# Side-chain requirements of a nanobody against a Por secretion sorting domain

A lysine set among largely hydrophobic strand residues distinguished the site, offering both a charged tip and a long aliphatic stem. It belonged to the target, a Por secretion system C-terminal sorting domain-containing protein from Flavobacteriaceae. The binder was a 120-residue nanobody.

Target sequence: MKEKYLYIFLLFIITSFSVQAQTAKNSGIAEQTKTENPLEKVQIYPNPVTGGKIYVNAENSSFKTIELYDMLGKRILVTEMNNYQKEINVSNLKAGVYILKLSEKNNSITRKIIIK

Starting nanobody: QVQLQESGGGLVQPGGSLRLSCAASGFTFSSSDMYWVRQAPEKGLEWVSTINPGGSETYYKDSVKGRFTVSRDNAKNTLYLQMNSLKPEDAAQYYCATMLEVSGKFKLYRGQGTQVTVSS

All structures were predicted, and the binding outcomes were computed from them rather than measured. A script chose the substitutions and applied them to the best design so far, called the reference. Numbering ran sequentially along each chain and followed no antibody scheme.

## 1. p.Phe106Gly

Swapping in p.Phe106Gly gave a far weaker predicted binder. In the starting design, Phe106 of CDR3 lay against target Ile99, Thr110 and the distinctive lysine, Lys112. With glycine, no reliable complex emerged, suggesting that the ring anchored the loop on these strands.

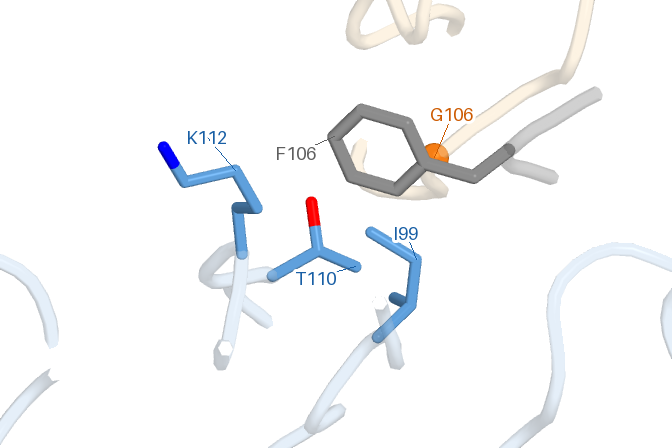
Close-up of p.Phe106Gly, with the old side chain in gray, the new residue in orange and target Ile99, Thr110 and Lys112 in blue. Throughout, dashed lines are the polar contacts of just the one model drawn; the text counts only contacts that most of the models share.

## 2. p.Asp33Glu

When the binder took on p.Asp33Glu, its predicted engagement was roughly preserved. Asp33 in CDR1 formed a salt bridge with target Lys112, which the longer glutamate only grazed. The exact geometry of that bridge therefore seemed dispensable, and the reference kept aspartate.

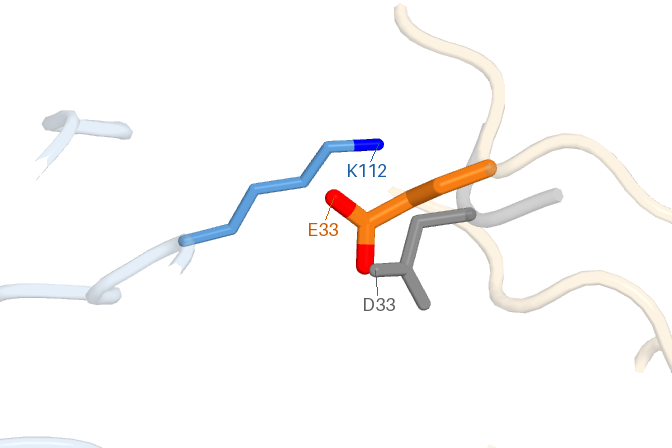
p.Asp33Glu beside target Lys112.

## 3. p.Tyr35Phe

Assessed with p.Tyr35Phe, the binder was predicted to perform much like the reference, which stayed in place. Tyr35 in CDR1 rested on target Val97; phenylalanine kept that contact and also reached target Lys112. In this background, the hydroxyl appeared to add little.

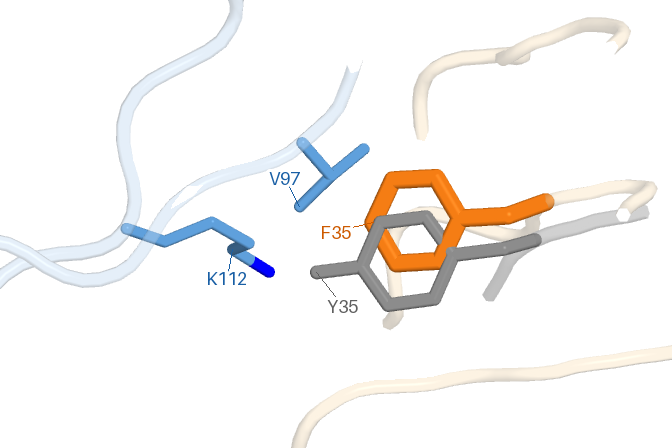
p.Tyr35Phe with target Val97 and Lys112.

## 4. p.Asp33Thr/p.Tyr35Leu/p.Glu101Arg

The p.Asp33Thr/p.Tyr35Leu/p.Glu101Arg variant showed greatly reduced predicted binding and could not be placed with confidence. CDR1 gave up the acid paired with target Lys112 and the ring on target Val97, while CDR3 position 101, previously without a stable contact, reversed its charge. Any of these could have contributed.

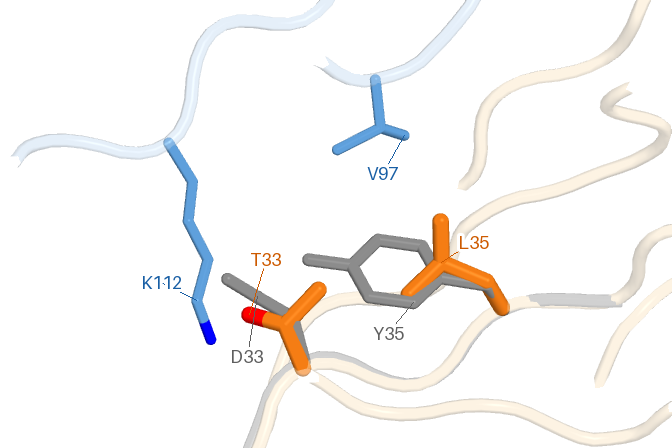
p.Tyr35Leu and p.Asp33Thr laid onto the earlier pose, with target Val97 and Lys112.

## 5. p.Phe106Asp

According to the model, p.Phe106Asp likely diminished binding severely. A short carboxylate replaced the ring covering target Ile99, Thr110 and Lys112, and no dependable pose remained. Together with the glycine result, this suggested a need for broad packing that a charge complementary to the lysine could not meet.

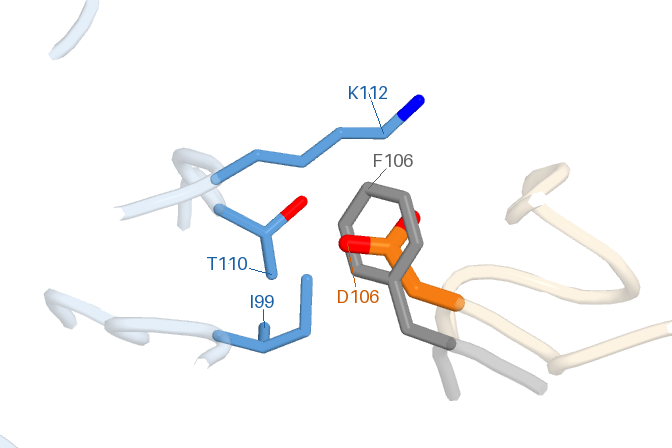
p.Phe106Asp laid onto the earlier pose, with target Ile99, Thr110 and Lys112.

## 6. p.Asp33Glu/p.Glu101Ile/p.Leu108Phe

With p.Asp33Glu/p.Glu101Ile/p.Leu108Phe swapped in, the nanobody ended up a far weaker predicted binder, its placement uncertain. Leu108 in CDR3 had lightly touched target Met71. Because binder Glu33 was tolerated alone, the loss probably arose from the CDR3 substitutions or from the combination.

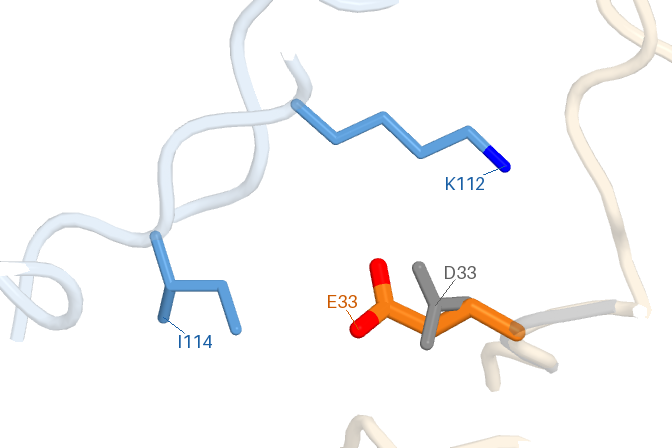
p.Asp33Glu laid onto the earlier pose, with target Lys112 and Ile114.

## 7. p.Glu57Lys

Once the binder took on p.Glu57Lys, its predicted engagement was enhanced, and this variant became the reference. Neither residue at this CDR2 position held a persistent contact with the target. The pose shifted with the charge reversal, but direct contacts did not explain the gain.

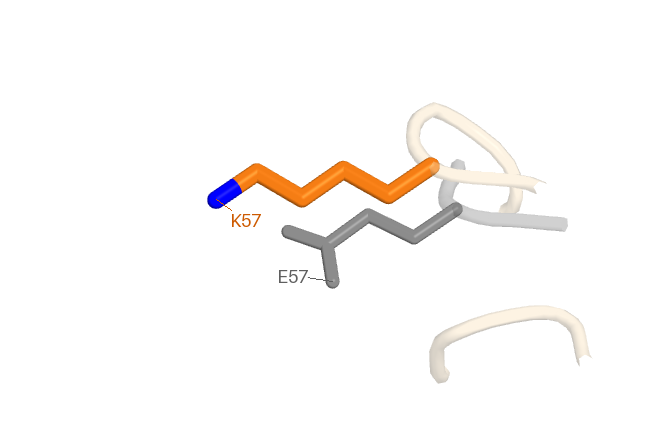
p.Glu57Lys, with no target residue near enough to be drawn.

## 8. p.Tyr35Phe

Assessed in the Lys57 background, p.Tyr35Phe fell far below the reference in predicted binding. Binder Tyr35 now lay against both Met71 and Val97 of the target, whereas phenylalanine kept only Val97. The binder moved, and its framework Trp47 met Met71 instead. The once dispensable hydroxyl thus appeared to matter in the newer pose.

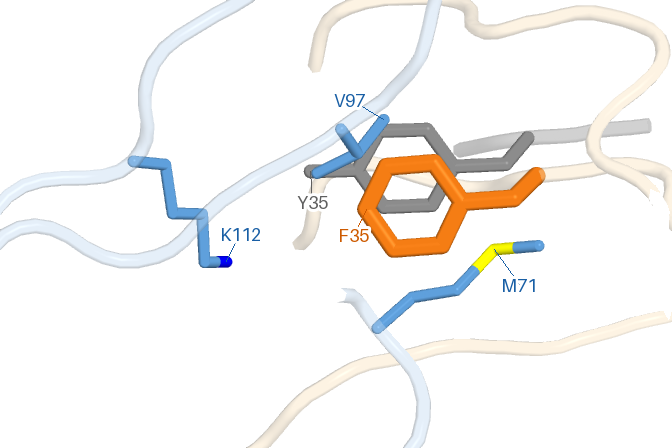
p.Tyr35Phe with target Met71, Val97 and Lys112.

## 9. p.Glu101Ser

The p.Glu101Ser variant showed reduced predicted binding and was set aside. Neither glutamate nor serine at this CDR3 position engaged the target consistently, so the contacts left the loss unexplained.

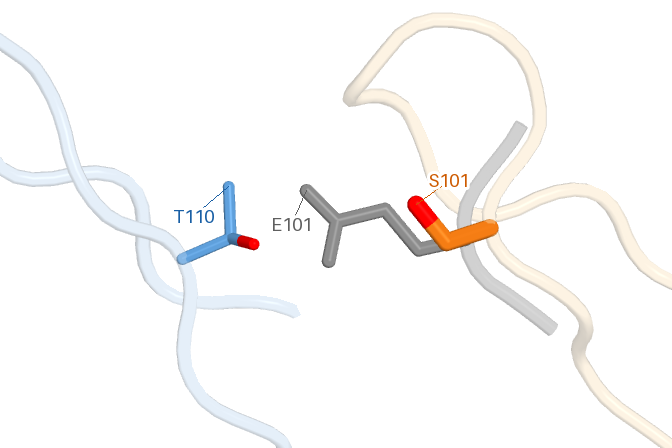
p.Glu101Ser near target Thr110.

## 10. p.Lys105Glu/p.Phe106Tyr/p.Leu108Phe

By the model's account, p.Lys105Glu/p.Phe106Tyr/p.Leu108Phe likely diminished binding. Within CDR3, position 105 stayed free of the target, Tyr106 retained the contacts of phenylalanine, and Phe108 pressed more fully on target Met71. The pose changed, bringing binder Met99 onto target Val97. The added packing brought no net benefit, and no single substitution could be blamed.

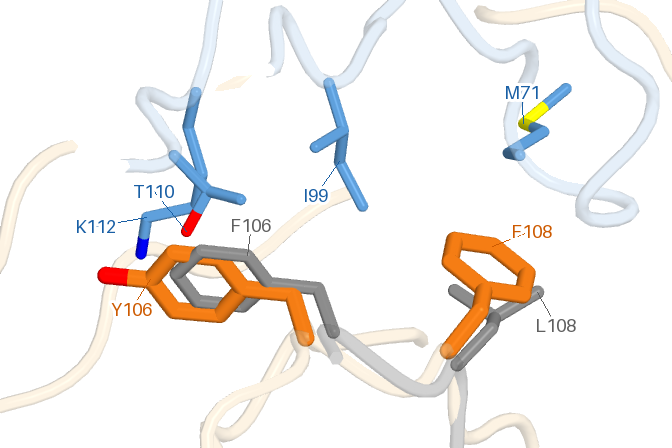
p.Phe106Tyr and p.Leu108Phe with target Met71, Ile99, Thr110 and Lys112.

## 11. p.Phe106Tyr

Swapping in p.Phe106Tyr alone produced a stronger predicted binder, which became the reference. The ring still covered target Ile99, Thr110 and Lys112, in an adjusted pose. Tyrosine plausibly suited this partly polar patch by adding a hydroxyl to the aromatic surface that glycine and aspartate lacked, although no new hydrogen bond was identified.

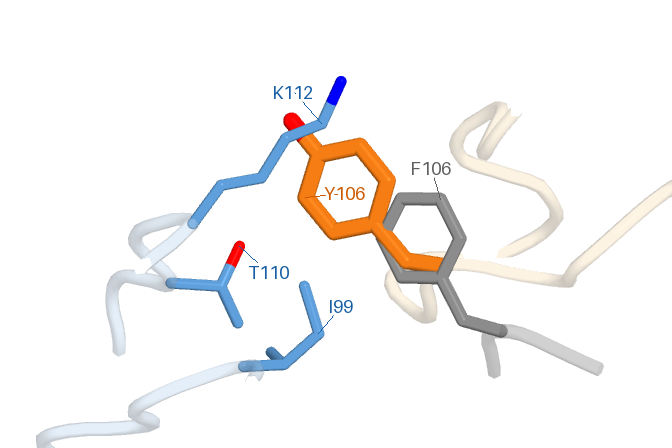
p.Phe106Tyr with target Ile99, Thr110 and Lys112.

## 12. p.Thr28Gly/p.Ser31Asp/p.Tyr59Trp

When the binder took on p.Thr28Gly/p.Ser31Asp/p.Tyr59Trp, its predicted engagement was impaired. In CDR1, position 28 remained without a lasting contact, while Asp31 gained a backbone hydrogen bond to target Asn26. In CDR2, Trp59 kept tyrosine's packing against target Pro48 and Ile114 and added Ile29.

Elsewhere, binder Tyr60 and Asp62 engaged target Lys116, but binder Thr50 left target Ile114 and binder Met99 lost its backbone hydrogen bond to target Lys112. The new contacts apparently did not offset the rearrangement.

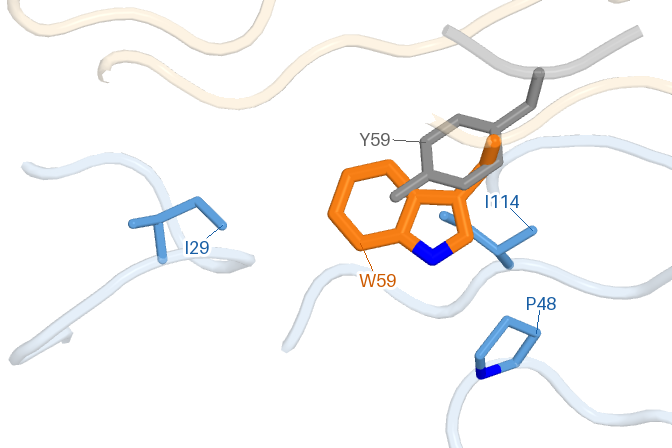
p.Tyr59Trp with target Ile29, Pro48 and Ile114.

## 13. p.Met99Asp

Assessed with p.Met99Asp, the binder was predicted to underperform the reference by a wide margin. Its CDR3 Met99 had nestled against target Met71 and Ile99 and made a backbone hydrogen bond to target Lys112. Aspartate yielded no trustworthy complex, probably because burying a charge among those hydrophobic side chains was costly.

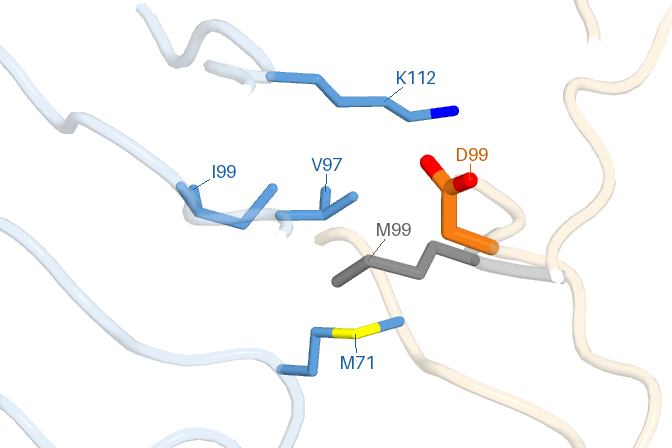
p.Met99Asp laid onto the earlier pose, with target Met71, Val97, Ile99 and Lys112.

## 14. p.Leu108Gly

The p.Leu108Gly variant showed sharply reduced predicted binding. Leucine had only brushed target Met71 and Leu72, and glycine brushed these and Gly73, but the binder repositioned. Its Met99 lost the hydrogen bond to target Lys112, and its Tyr106 no longer lay against that lysine. New contacts from binder Asp33, Met99 and Gly104 to target Lys112, Val97 and Lys101, respectively, did not compensate. Leucine may have supported the shape of CDR3 in a way that flexible glycine could not.

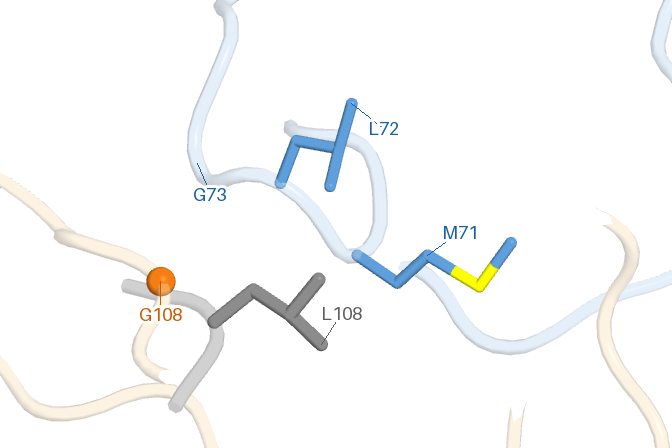
p.Leu108Gly with target Met71, Leu72 and Gly73.

## 15. p.Tyr59Trp

The model indicated that p.Tyr59Trp alone likely diminished binding. Both rings rested on target Pro48 and Ile114, but the pose moved with the larger indole. Although binder Asp62 gained a salt bridge to target Lys116 and binder Leu108 settled on target Met71, tyrosine seemed the better fit and was retained.

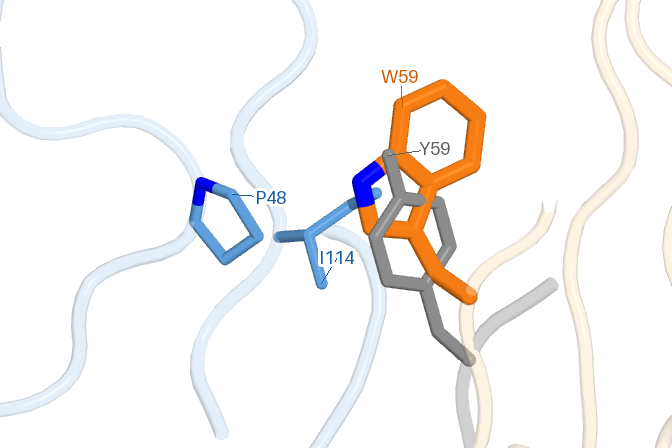
p.Tyr59Trp with target Pro48 and Ile114.

## 16. p.Ser32Glu/p.Glu101Leu

Swapping in p.Ser32Glu/p.Glu101Leu gave a stronger predicted binder, and both substitutions were carried forward. CDR1 position 32 had no stable contact before or after, while Leu101 in CDR3 came into light contact with target Thr110. Binder Tyr60 gained a backbone hydrogen bond to target Lys116 as binder Met99 lost its own to Lys112. These modest exchanges did not clearly explain the gain, and neither substitution was tested alone.

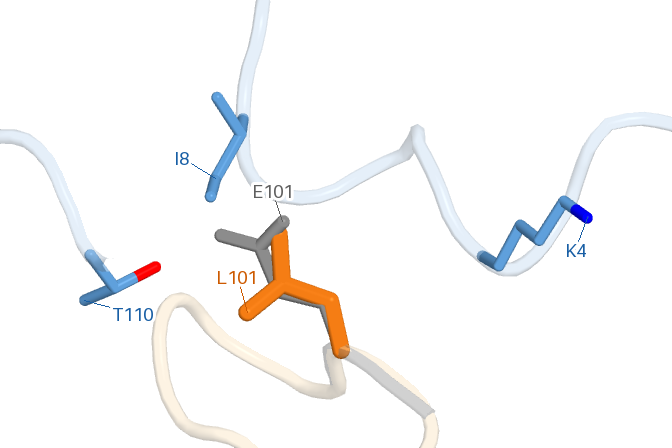
p.Glu101Leu with target Lys4, Ile8 and Thr110, the old binder laid onto the new pose.

## 17. p.Ser103Asp

When the binder took on p.Ser103Asp, its predicted engagement was essentially preserved, and the reference stood. Neither side chain at this CDR3 position kept hold of the target, which may be why the added charge was tolerated.

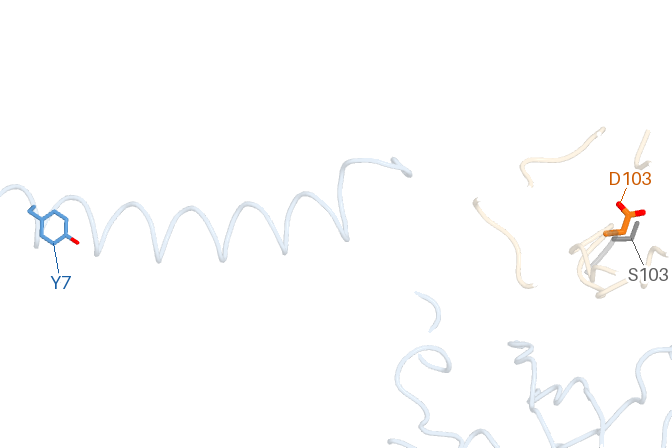
p.Ser103Asp near target Tyr7.

## 18. p.Leu108Val

Assessed with p.Leu108Val, the binder fell far short of the reference in predicted binding. The shorter, beta-branched valine sat against target Met71 but no longer reached Leu72. As the pose changed, binder Tyr35 lost target Met71 and binder Tyr60 lost its bond to target Lys116, although binder Met99 gained packing on target Val97 and Lys112. As with glycine, shrinking position 108 seemed to disturb the wider interface.

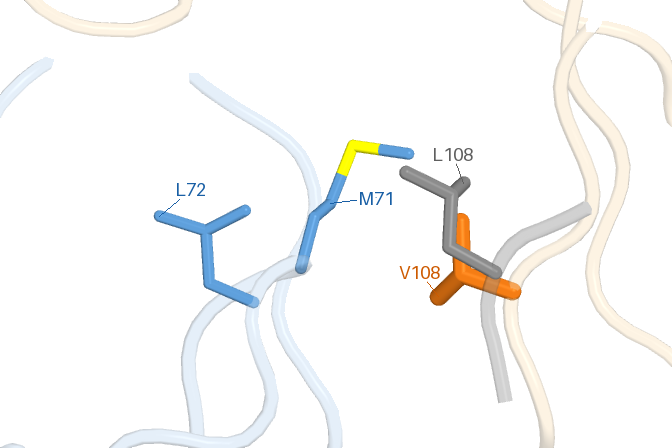
p.Leu108Val with target Met71 and Leu72.

## 19. p.Met99Leu/p.Lys105Glu/p.Leu108Phe

According to the model, p.Met99Leu/p.Lys105Glu/p.Leu108Phe likely enhanced binding, and the variant became the reference. Binder Leu99 kept methionine's contacts with target Met71 and Ile99 and added packing on Lys112. Binder Phe108 lay firmly against target Met71 and Leu72, which leucine had only skimmed, while position 105 remained unengaged.

Fuller hydrophobic coverage was a plausible cause. However, Glu105 and Phe108 had also appeared in the unfavorable variant 10, so their value may have depended on the surrounding sequence, and no substitution could take sole credit.

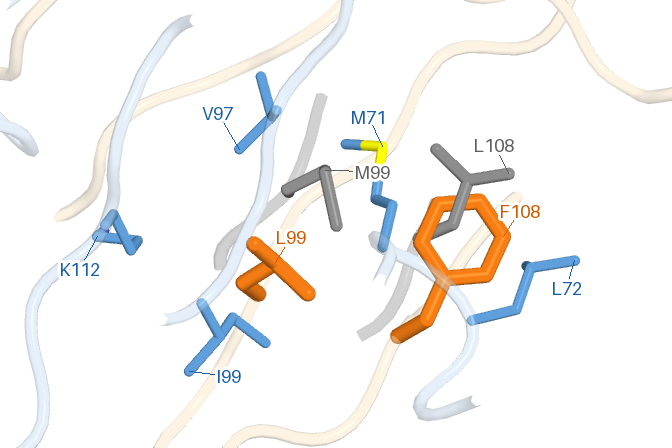
p.Met99Leu and p.Leu108Phe with target Met71, Leu72, Val97, Ile99 and Lys112.

## The resulting design and the target's preferences

Variant 19 was the best design overall, with predicted binding far better than that of the starting nanobody and a confidently modelled interface. It carried p.Ser32Glu/p.Glu57Lys/p.Met99Leu/p.Glu101Leu/p.Lys105Glu/p.Phe106Tyr/p.Leu108Phe.

Final nanobody: QVQLQESGGGLVQPGGSLRLSCAASGFTFSSEDMYWVRQAPEKGLEWVSTINPGGSKTYYKDSVKGRFTVSRDNAKNTLYLQMNSLKPEDAAQYYCATLLLVSGEYKFYRGQGTQVTVSS

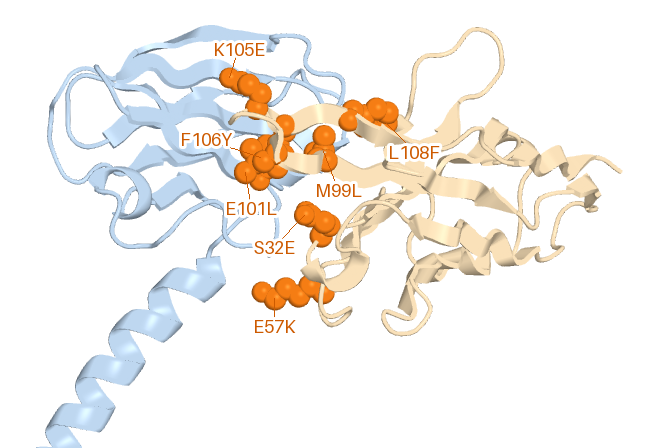
The whole final complex, with the target in pale blue, the binder in pale orange and the side chains that differ from the start as orange spheres.

The predictions favored a largely hydrophobic CDR3 face spanning the target from Met71 to Lys112. This meant an aromatic residue at binder position 106, preferably tyrosine, over target Ile99, Thr110 and Lys112; leucine or methionine at binder position 99, against target Met71 and Ile99; and leucine or, in a suitable background, phenylalanine at binder position 108, reaching target Met71 and Leu72.

Around this core, they favored binder Tyr35 on target Met71 and Val97, and binder Tyr59 on target Pro48 and Ile114. Either acid served at binder position 33 when that position alone was varied. Binder Val37, Leu45, Trp47, Thr50 and Tyr60 also contacted the target but were never substituted. Lys57 and the Glu32/Leu101 pair helped the binder's predicted engagement with little or no direct contact.

The predictions argued against aspartate at binder positions 99 and 106, glycine at 106 and 108, valine at 108, serine at 101, tryptophan at 59 and, once Lys57 was present, phenylalanine at 35. Extra contacts alone were a poor guide, and a substitution tolerated in one pose needed to be assessed again after the pose had moved.